# Side-chain chemistry at a minibinder interface with cobalt-precorrin 5A hydrolase

A surface that mixes nonpolar side chains, exposed backbone and charged groups poses a chemical problem: a binder must cover the nonpolar parts without stripping water from polar groups that it cannot pair. The site studied here, on cobalt-precorrin 5A hydrolase from *Nocardia mexicana*, was such a surface, built from helices, strands and loops.

The target sequence, possibly a single domain of the enzyme: MEGGQGEGWGVVSGAGEEFVVGVGLRPSTGAAEIVAAVREVVGDNVVRCLATVERRAGAVGLIDAATELGVPIVSFGAAELAGVEVPNPDARTAAAVGAPSVAEAAALLAAGGDLVVPKRVRSGVTVAVARCPR

The starting minibinder, of 89 residues: SSERRRLIYEFMREMYRRAGSRLFYYYFYEELIELKKNADSPEGRELYEDFRDVFEEFNRELARQNPADDAADADNADDADDDRRRRKR

Here is the predicted structure of the unmutated complex.
Amino acid sequence: MEGGQGEGWGVVSGAGEEFVVGVGLRPSTGAAEIVAAVREVVGDNVVRCLATVERRAGAVGLIDAATELGVPIVSFGAAELAGVEVPNPDARTAAAVGAPSVAEAAALLAAGGDLVVPKRVRSGVTVAVARCPR
Amino acid sequence: SSERRRLIYEFMREMYRRAGSRLFYYYFYEELIELKKNADSPEGRELYEDFRDVFEEFNRELARQNPADDAADADNADDADDDRRRRKR
């Protein structure tokens, strides 16, 4: 279902629509930065979970952000992320992680629908938003 | 309580060892959030706080024991998330 307006970010949703925010971060990234970045890109929409690469799943800032946002985290291995086509691949990420983009790929894998907000960088946190199918 | 925290830590350690990190995070993030939903009562809040504190402690200890993994090729691996690289004052 399209959001009817054709604006650039697709978070104008129908009833019951949920989203996944993919998150790219460094091990030392704090919860405040993560929460701020997530809230900026989702607004009032319902977030099912955050998604990231497995080696970042235990970051304490992410644990604290998940509890503050009230959403769980799902994680994927680099090989899983590598198999996802993303609109904004990055060569440095591919060389370092083995996947073209953590934020976009994790959001797409976890949500199962379309990418509705391509990657954005805020305060050293990369976020992307994908729609969950009904 | 101190005994409950010890039992939670032992359980996390066993799950991590037997099931690996991916399944560990899948289950324990879901449990953390579910416990938070039930944290309105004093008993529920105490359980949530015990679980959250142990979960954070466990992950801090993993990071301390594996500093090479923290410095592995995943550091700064996220695309375009380092403002200092792209913008200097």
């Amino acid at each position: 279902m399209e959001g009817g307006q054709g604006e650039g970010w697709g978070v104008v949703s129908g009833a019951g629509e949920e989203f996944v925010v993919g998150v790219g971060l460094r091990p030392s990234t704090g919860a405040a930065e993560i929460v701020a970045a997530v809230r900026e890109v989702v607004g009032d929409n319902v977030v099912r979970c955050l998604a990231t690469v497995e080696r970042r799943a235990g970051a304490v800032g992410l644990i604290d952000a998940a509890t503050e946002l009230g959403v769980p985290i799902v994680s994927f291995g680099a090989a899983e992320l590598a198999g996802v086509e993303v609109p904004n691949p990055d060569a440095r990420t591919a060389a370092a992680v083995g996947a073209p983009s953590v934020a976009e790929a994790a959001a797409l894998l976890a949500a199962g629908g379309d990418l509705v907000v391509p990657k954005r960088v805020r305060s050293g946190v990369t976020v992307a938003v994908a729609r969950c199918p009904r | 309580s101190s005994e409950r925290r010890r039992l939670i830590y032992e359980f996390m350690r066993e799950m991590y060892r037997r099931a690996g990190s991916r399944l560990f995070y899948y289950y324990f993030y879901e449990e953390l959030i579910e416990l938070k939903k039930n944290a309105d009562s004093p008993e529920g809040r105490e359980l949530y706080e015990d679980f959250r504190d142990v979960f954070e402690e466990f992950n801090r200890e993993l990071a301390r024991q594996n500093p090479a993994d923290d410095a592995a090729d995943a550091d700064n691996a996220d695309d375009a998330d380092d403002d200092r690289r792209r913008r200097k004052r």

Every structure and binding effect described here was predicted by computation, not measured. In the starting model, the binder's second helix made most of the contacts, supported by its third helix and an aspartate-rich loop. Each design was made from the running best and compared with it.

## The second helix and its neighbours

The first design swapped R to K at position 22. The arginine had packed against target F76, formed a salt bridge with target E80 and hydrogen-bonded to the backbone of target S75, while its own backbone bonded to target E54. The swap was predicted to impair binding severely. No reliable pose emerged, but since lysine kept the charge, arginine's reach and flat, hydrogen-bonding guanidinium group probably mattered.

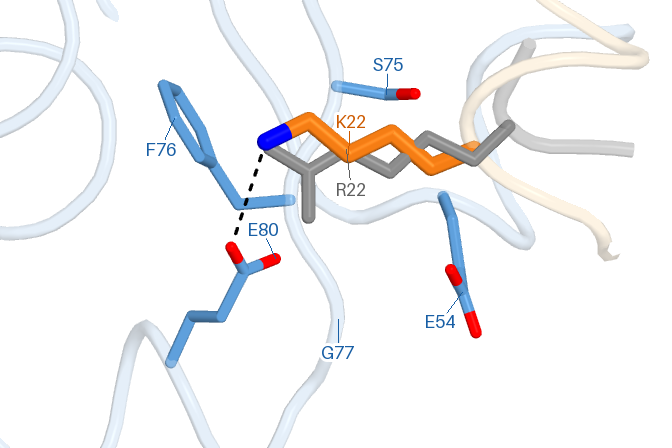
R to K at position 22, with the old side chain in gray, the new one in orange, and target E54, S75, F76, G77 and E80 in blue. Throughout, dashed lines are the polar contacts of just the one model drawn; the text follows the consensus of the predictions, so the two can differ.

The next design combined R to S at position 22 with Y to M at position 25, where the tyrosine had rested on target A57 and G58. It came out far behind the start in the prediction and could not be placed with confidence. Losing the arginine may have been enough, so methionine's effect remained unknown.

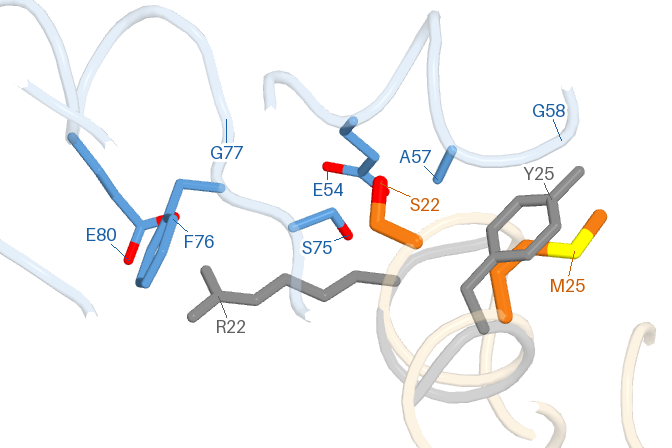
R to S at position 22 and Y to M at position 25, laid onto the earlier pose beside target E54, A57, G58, F76 and E80.

Y to K at position 29 was paired with D to E at position 78. Binder Y29 had hydrogen-bonded to the backbone of target A57 and lain against target I63, A66, P72 and I73; binder D78 had no lasting partner. This design scored far below the start, with no dependable pose. A charge among nonpolar residues was a plausible cause, although the pair alone could not establish it.

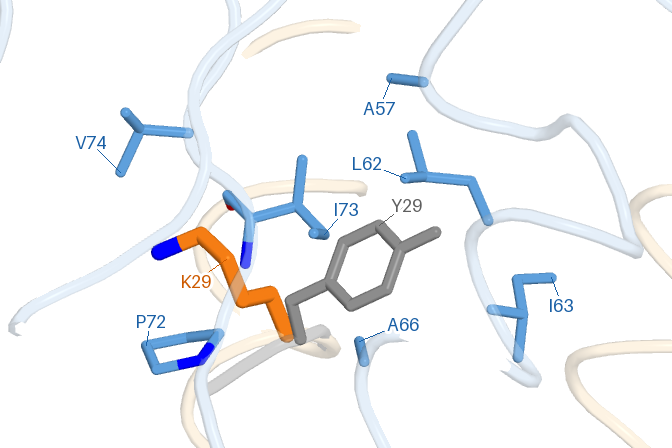
Y to K at position 29, laid onto the earlier pose near target A57, I63, A66, P72 and I73.

Swapping L to E at position 32 replaced a leucine that had touched target T67. The result was expected to be a much weaker binder, and its placement was uncertain. Partly burying a carboxylate probably cost more than this contact could repay.

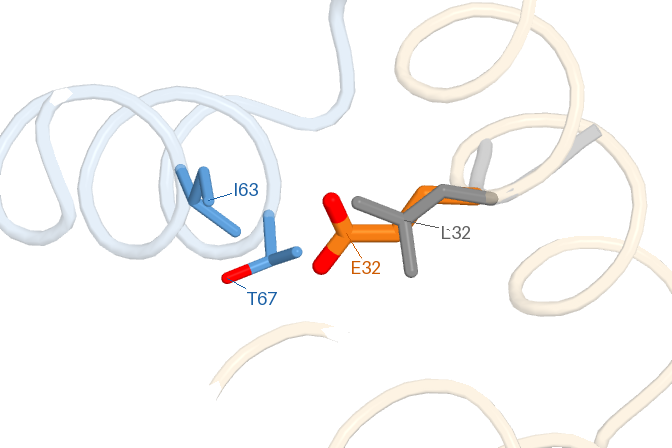
L to E at position 32, laid onto the earlier pose beside target I63 and T67.

Y to K at position 29 was then made alone, removing the ring from the patch around target I63 and P72. The design fell far behind in the prediction, again without a credible pose. Lysine therefore sufficed for the loss, perhaps because the patch offered its charge no partner.

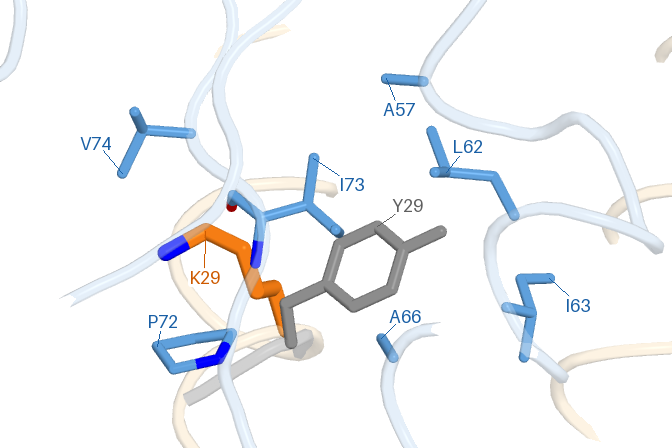
The single swap of Y to K at position 29, on the earlier pose with target A57, I63, A66, P72 and I73.

Another design joined Y to D at position 25 with K to Q at position 36. The tyrosine had covered target A57 and G58, and the lysine had leaned on target T67. Together the swaps were predicted to impair binding greatly. No trustworthy complex was obtained; aspartate seemed a poor substitute for a broad ring, but the two effects were not separated.

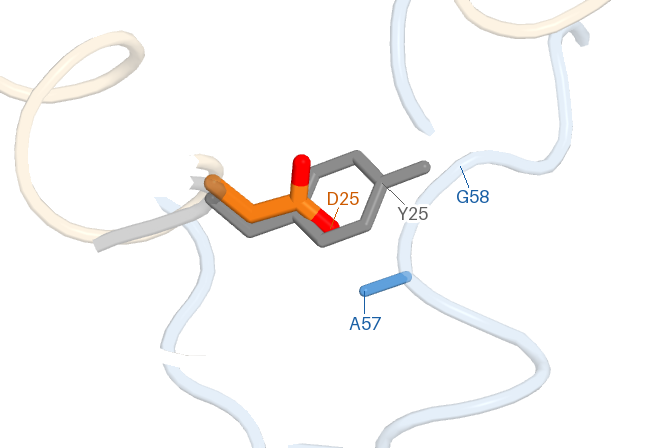
Y to D at position 25, laid onto the earlier pose over target A57 and G58.

S to D at position 21 came with E to D at position 56, in the third helix. The serine had hydrogen-bonded to target E54, while the glutamate had touched target V60 and I63, close to the like charge of target D64. The pair scored far below the start and left the pose unresolved. Either aspartate could have been repelled by its acidic neighbour on the target.

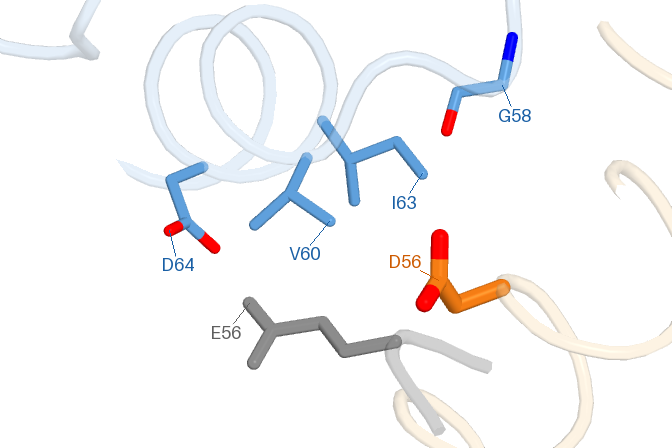
E to D at position 56, with target G58, V60, I63 and D64.

I to V at position 33 accompanied D to A at position 83. The isoleucine had fitted against target G70, V71 and P72, whereas the aspartate had no regular contact. This was expected to be a far weaker binder. Without a reliable model, lost packing from the shorter valine was only a likely explanation.

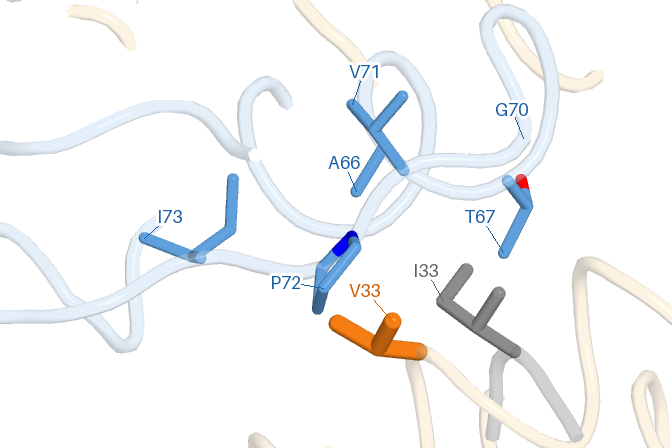
I to V at position 33, laid onto the earlier pose near target G70, V71 and P72.

The same isoleucine was enlarged by swapping I to F at position 33, alongside A to E at position 80, which had grazed target R92, V121 and T126. The prediction put this design far behind, with no convincing pose. Both results at position 33 suggested a need for a close fit, though each involved a second swap.

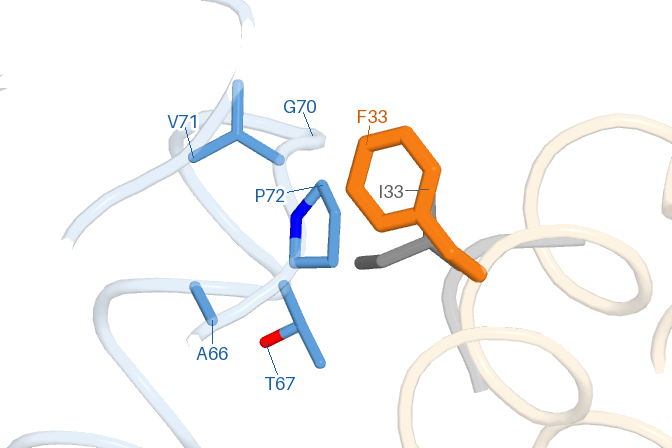
I to F at position 33, laid onto the earlier pose near target A66, T67, G70, V71 and P72.

## The third helix and the loop beyond it

With the start still the running best, E to I at position 56 was combined with D to L at position 69. The glutamate had sat on target V60 and I63 near D64, and the aspartate had only brushed target R55. The design came out ahead in the prediction and became the running best. Binder I56 packed against target V60 and binder L69 against target R55; binder R52 gained a salt bridge to target D64, while binder K36 left target T67. Reduced repulsion and added nonpolar contact could both have contributed.

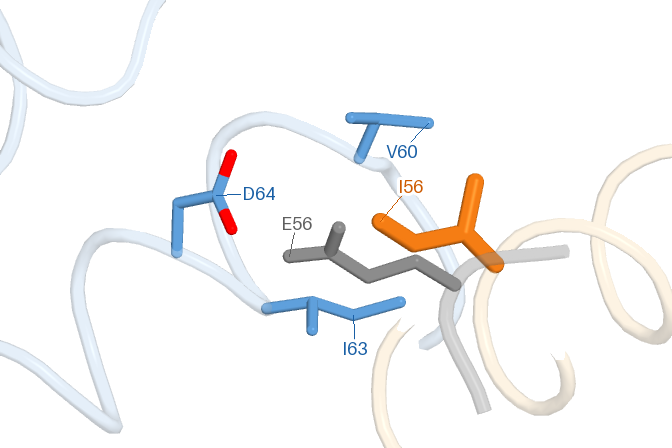
E to I at position 56, with target V60, I63 and D64.

On that background, I to L at position 56 altered the residue on target V60, and D to Y at position 82 altered one with no steady partner. This design scored below the running best. Leucine reached both V60 and I63 of the target and tyrosine remained unengaged, so the contacts did not explain the loss.

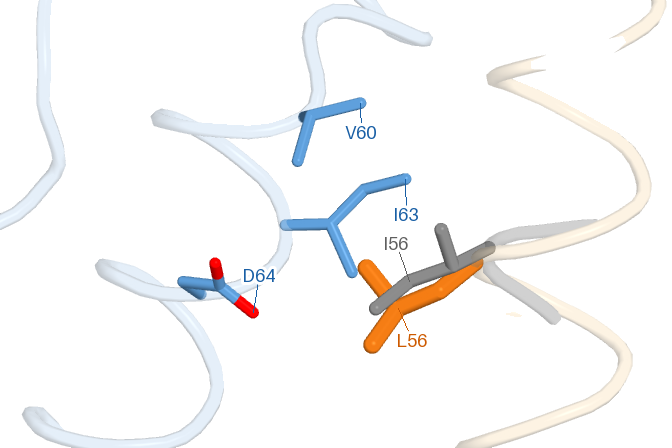
I to L at position 56, with target V60, I63 and D64.

## The second helix and the acidic loop

Y to K at position 25 replaced the ring lying on target A57 and G58. Binding was predicted to be greatly impaired. The lysine hydrogen-bonded to the backbone of target E54 and the pose shifted, bringing binder Y26 onto target P72 and V74 and binder K36 back to target T67. These gains apparently could not replace flat packing over two small residues.

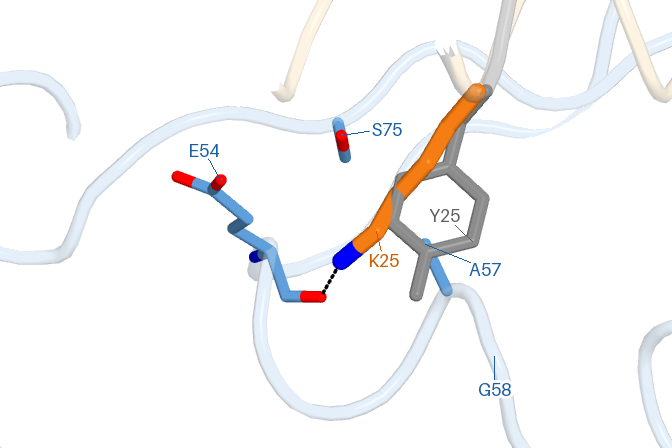
Y to K at position 25, with target E54, A57, G58 and S75.

Y to D at position 25 removed the same ring, this time with D to Y at position 79, where the aspartate had formed a salt bridge with target K119. The design was expected to be a weaker binder. In a shifted pose, binder D25 touched target A57 and hydrogen-bonded to target S75, while binder Y79 found no stable partner. Losing the ring, the salt bridge or both probably outweighed new packing by binder R22 and Y26.

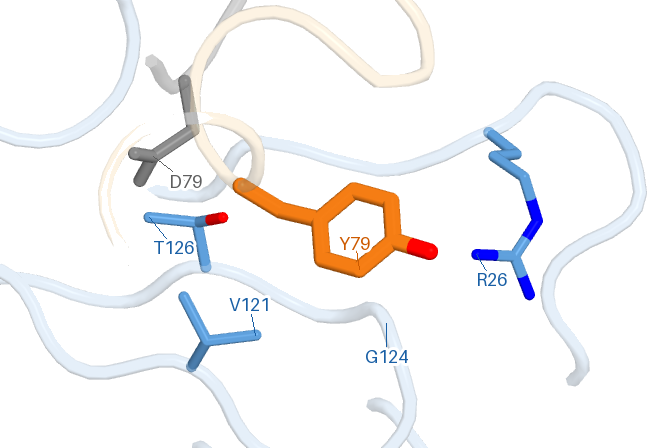
D to Y at position 79, with the old binder laid onto the new pose near target R26, V121, G124 and T126.

D to G at position 73 removed an aspartate that had paired with target R55 at the start but had no persistent contact in the running best. The swap was predicted to improve binding and was carried forward. Glycine made no steady contact either, but the pose moved: binder Y16 hydrogen-bonded to target E54, and binder R22 packed against target V74 and F76. The benefit was presumably indirect, through a more flexible or less negative loop.

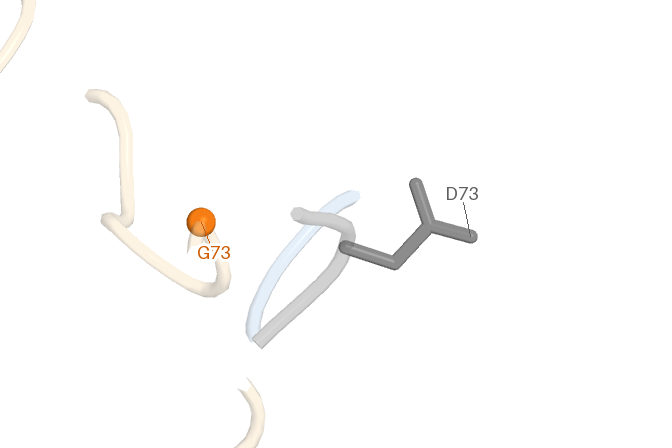
D to G at position 73, with the old binder laid onto the new pose and no target residue near enough to draw.

S to A at position 21 removed a hydroxyl bonded to target E54, while D to A at position 83 changed an unengaged loop residue. The design scored about level with the running best and was not kept. Binder A21 still touched target E54, binder A83 stayed free, and binder Y29 gained contact with target L62. The serine's hydrogen bond thus appeared dispensable.

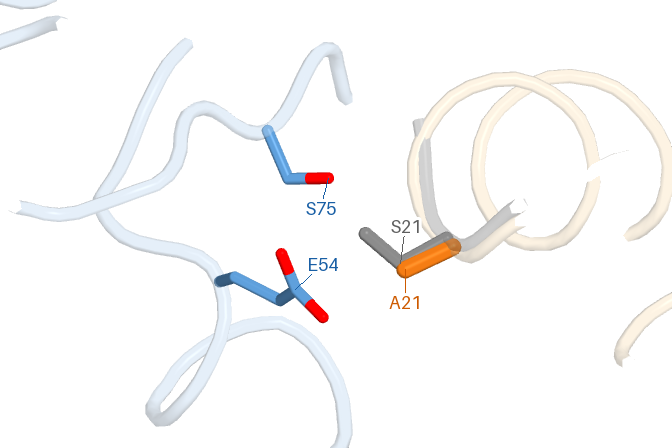
S to A at position 21, with target E54 and S75.

Y to S at position 29 was paired with A to K at position 80. The tyrosine had bonded to the backbone of target A57 and I63 and packed against target I63, A66, P72 and I73; the alanine had no consistent contact. This design came out ahead in the prediction and became the running best. In an adjusted pose, binder S29 lay against target P72 and I73 and hydrogen-bonded to the latter's backbone. Binder A71 gained a backbone hydrogen bond to target R55, and binder I33 lost contact with target T67 and P72. Because binder K80 sat near the like charge of target R92, serine was the likelier, though unproven, contributor. Being small and neutral, it may have fitted where lysine could not.

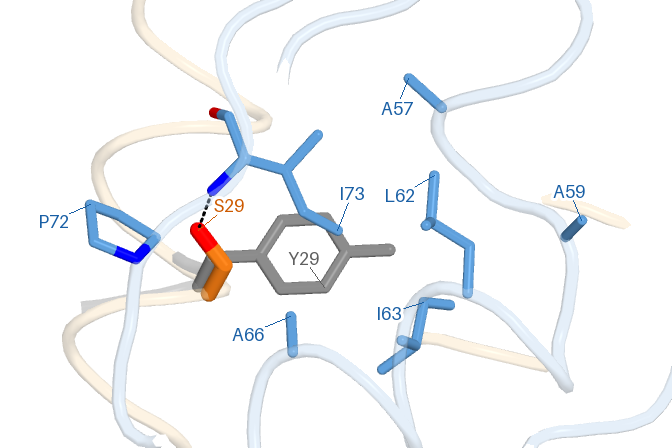
Y to S at position 29, with target A57, I63, A66, P72 and I73.

L to W at position 69 was combined with D to Y at position 75. The leucine had rested on target R55, and the aspartate had only skimmed target T93. Predicted binding was essentially unchanged, and the running best stood. Tryptophan kept the contact with target R55, while tyrosine made only glancing contacts. Binder D70 gained a salt bridge to target R56 as binder A71 lost its bond to target R55, perhaps an even trade.

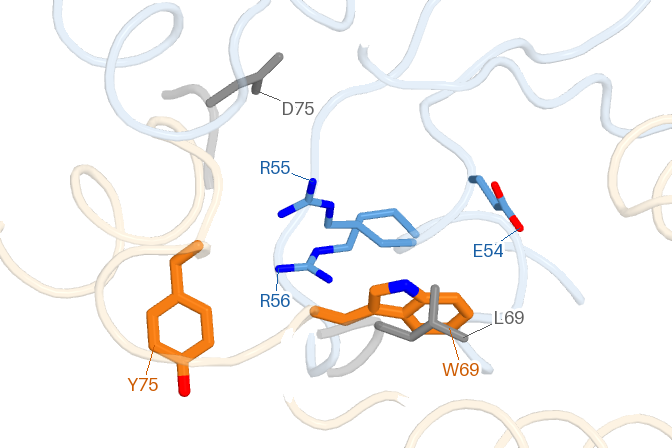
L to W at position 69 and D to Y at position 75, with the old binder laid onto the new pose near target E54, R55 and R56.

## The interface as a whole

The best design carried Y to S at position 29, E to I at position 56, D to L at position 69, D to G at position 73 and A to K at position 80. It was expected to be a far stronger binder than the start, and its interface was modelled with confidence.

Its sequence: SSERRRLIYEFMREMYRRAGSRLFYYYFSEELIELKKNADSPEGRELYEDFRDVFIEFNRELARQNPALDAAGADNADDKDDDRRRRKR

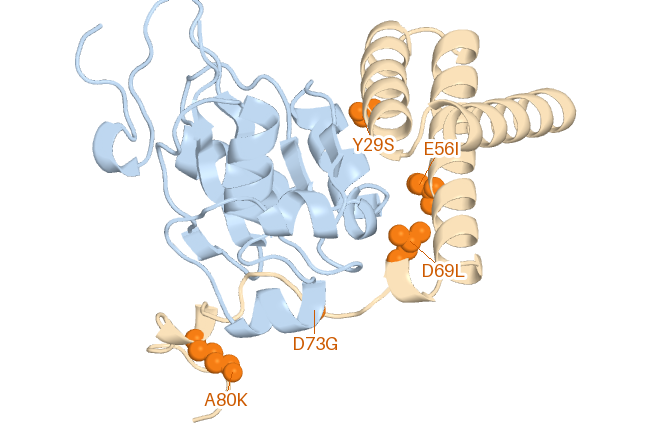
The whole final complex, with the target in pale blue, the binder in pale orange and side chains that differ from the start as orange spheres.

The predictions favored an interface carried by the binder's second helix, most clearly by arginine at position 22 against target F76 and E80 and tyrosine at position 25 over target A57 and G58. They preferred a neutral hydrogen-bond donor at position 29, leucine over glutamate at position 32 and, less certainly, isoleucine at position 33. Beyond that helix, they favored nonpolar residues at positions 56 and 69, introduced together against target V60 and R55, and glycine at position 73. The changes to avoid were lysine at position 22, a charge at position 25, lysine at position 29 or glutamate at position 32 and, on the evidence of paired swaps only, resizing position 33 or setting acidic side chains beside target E54 and D64.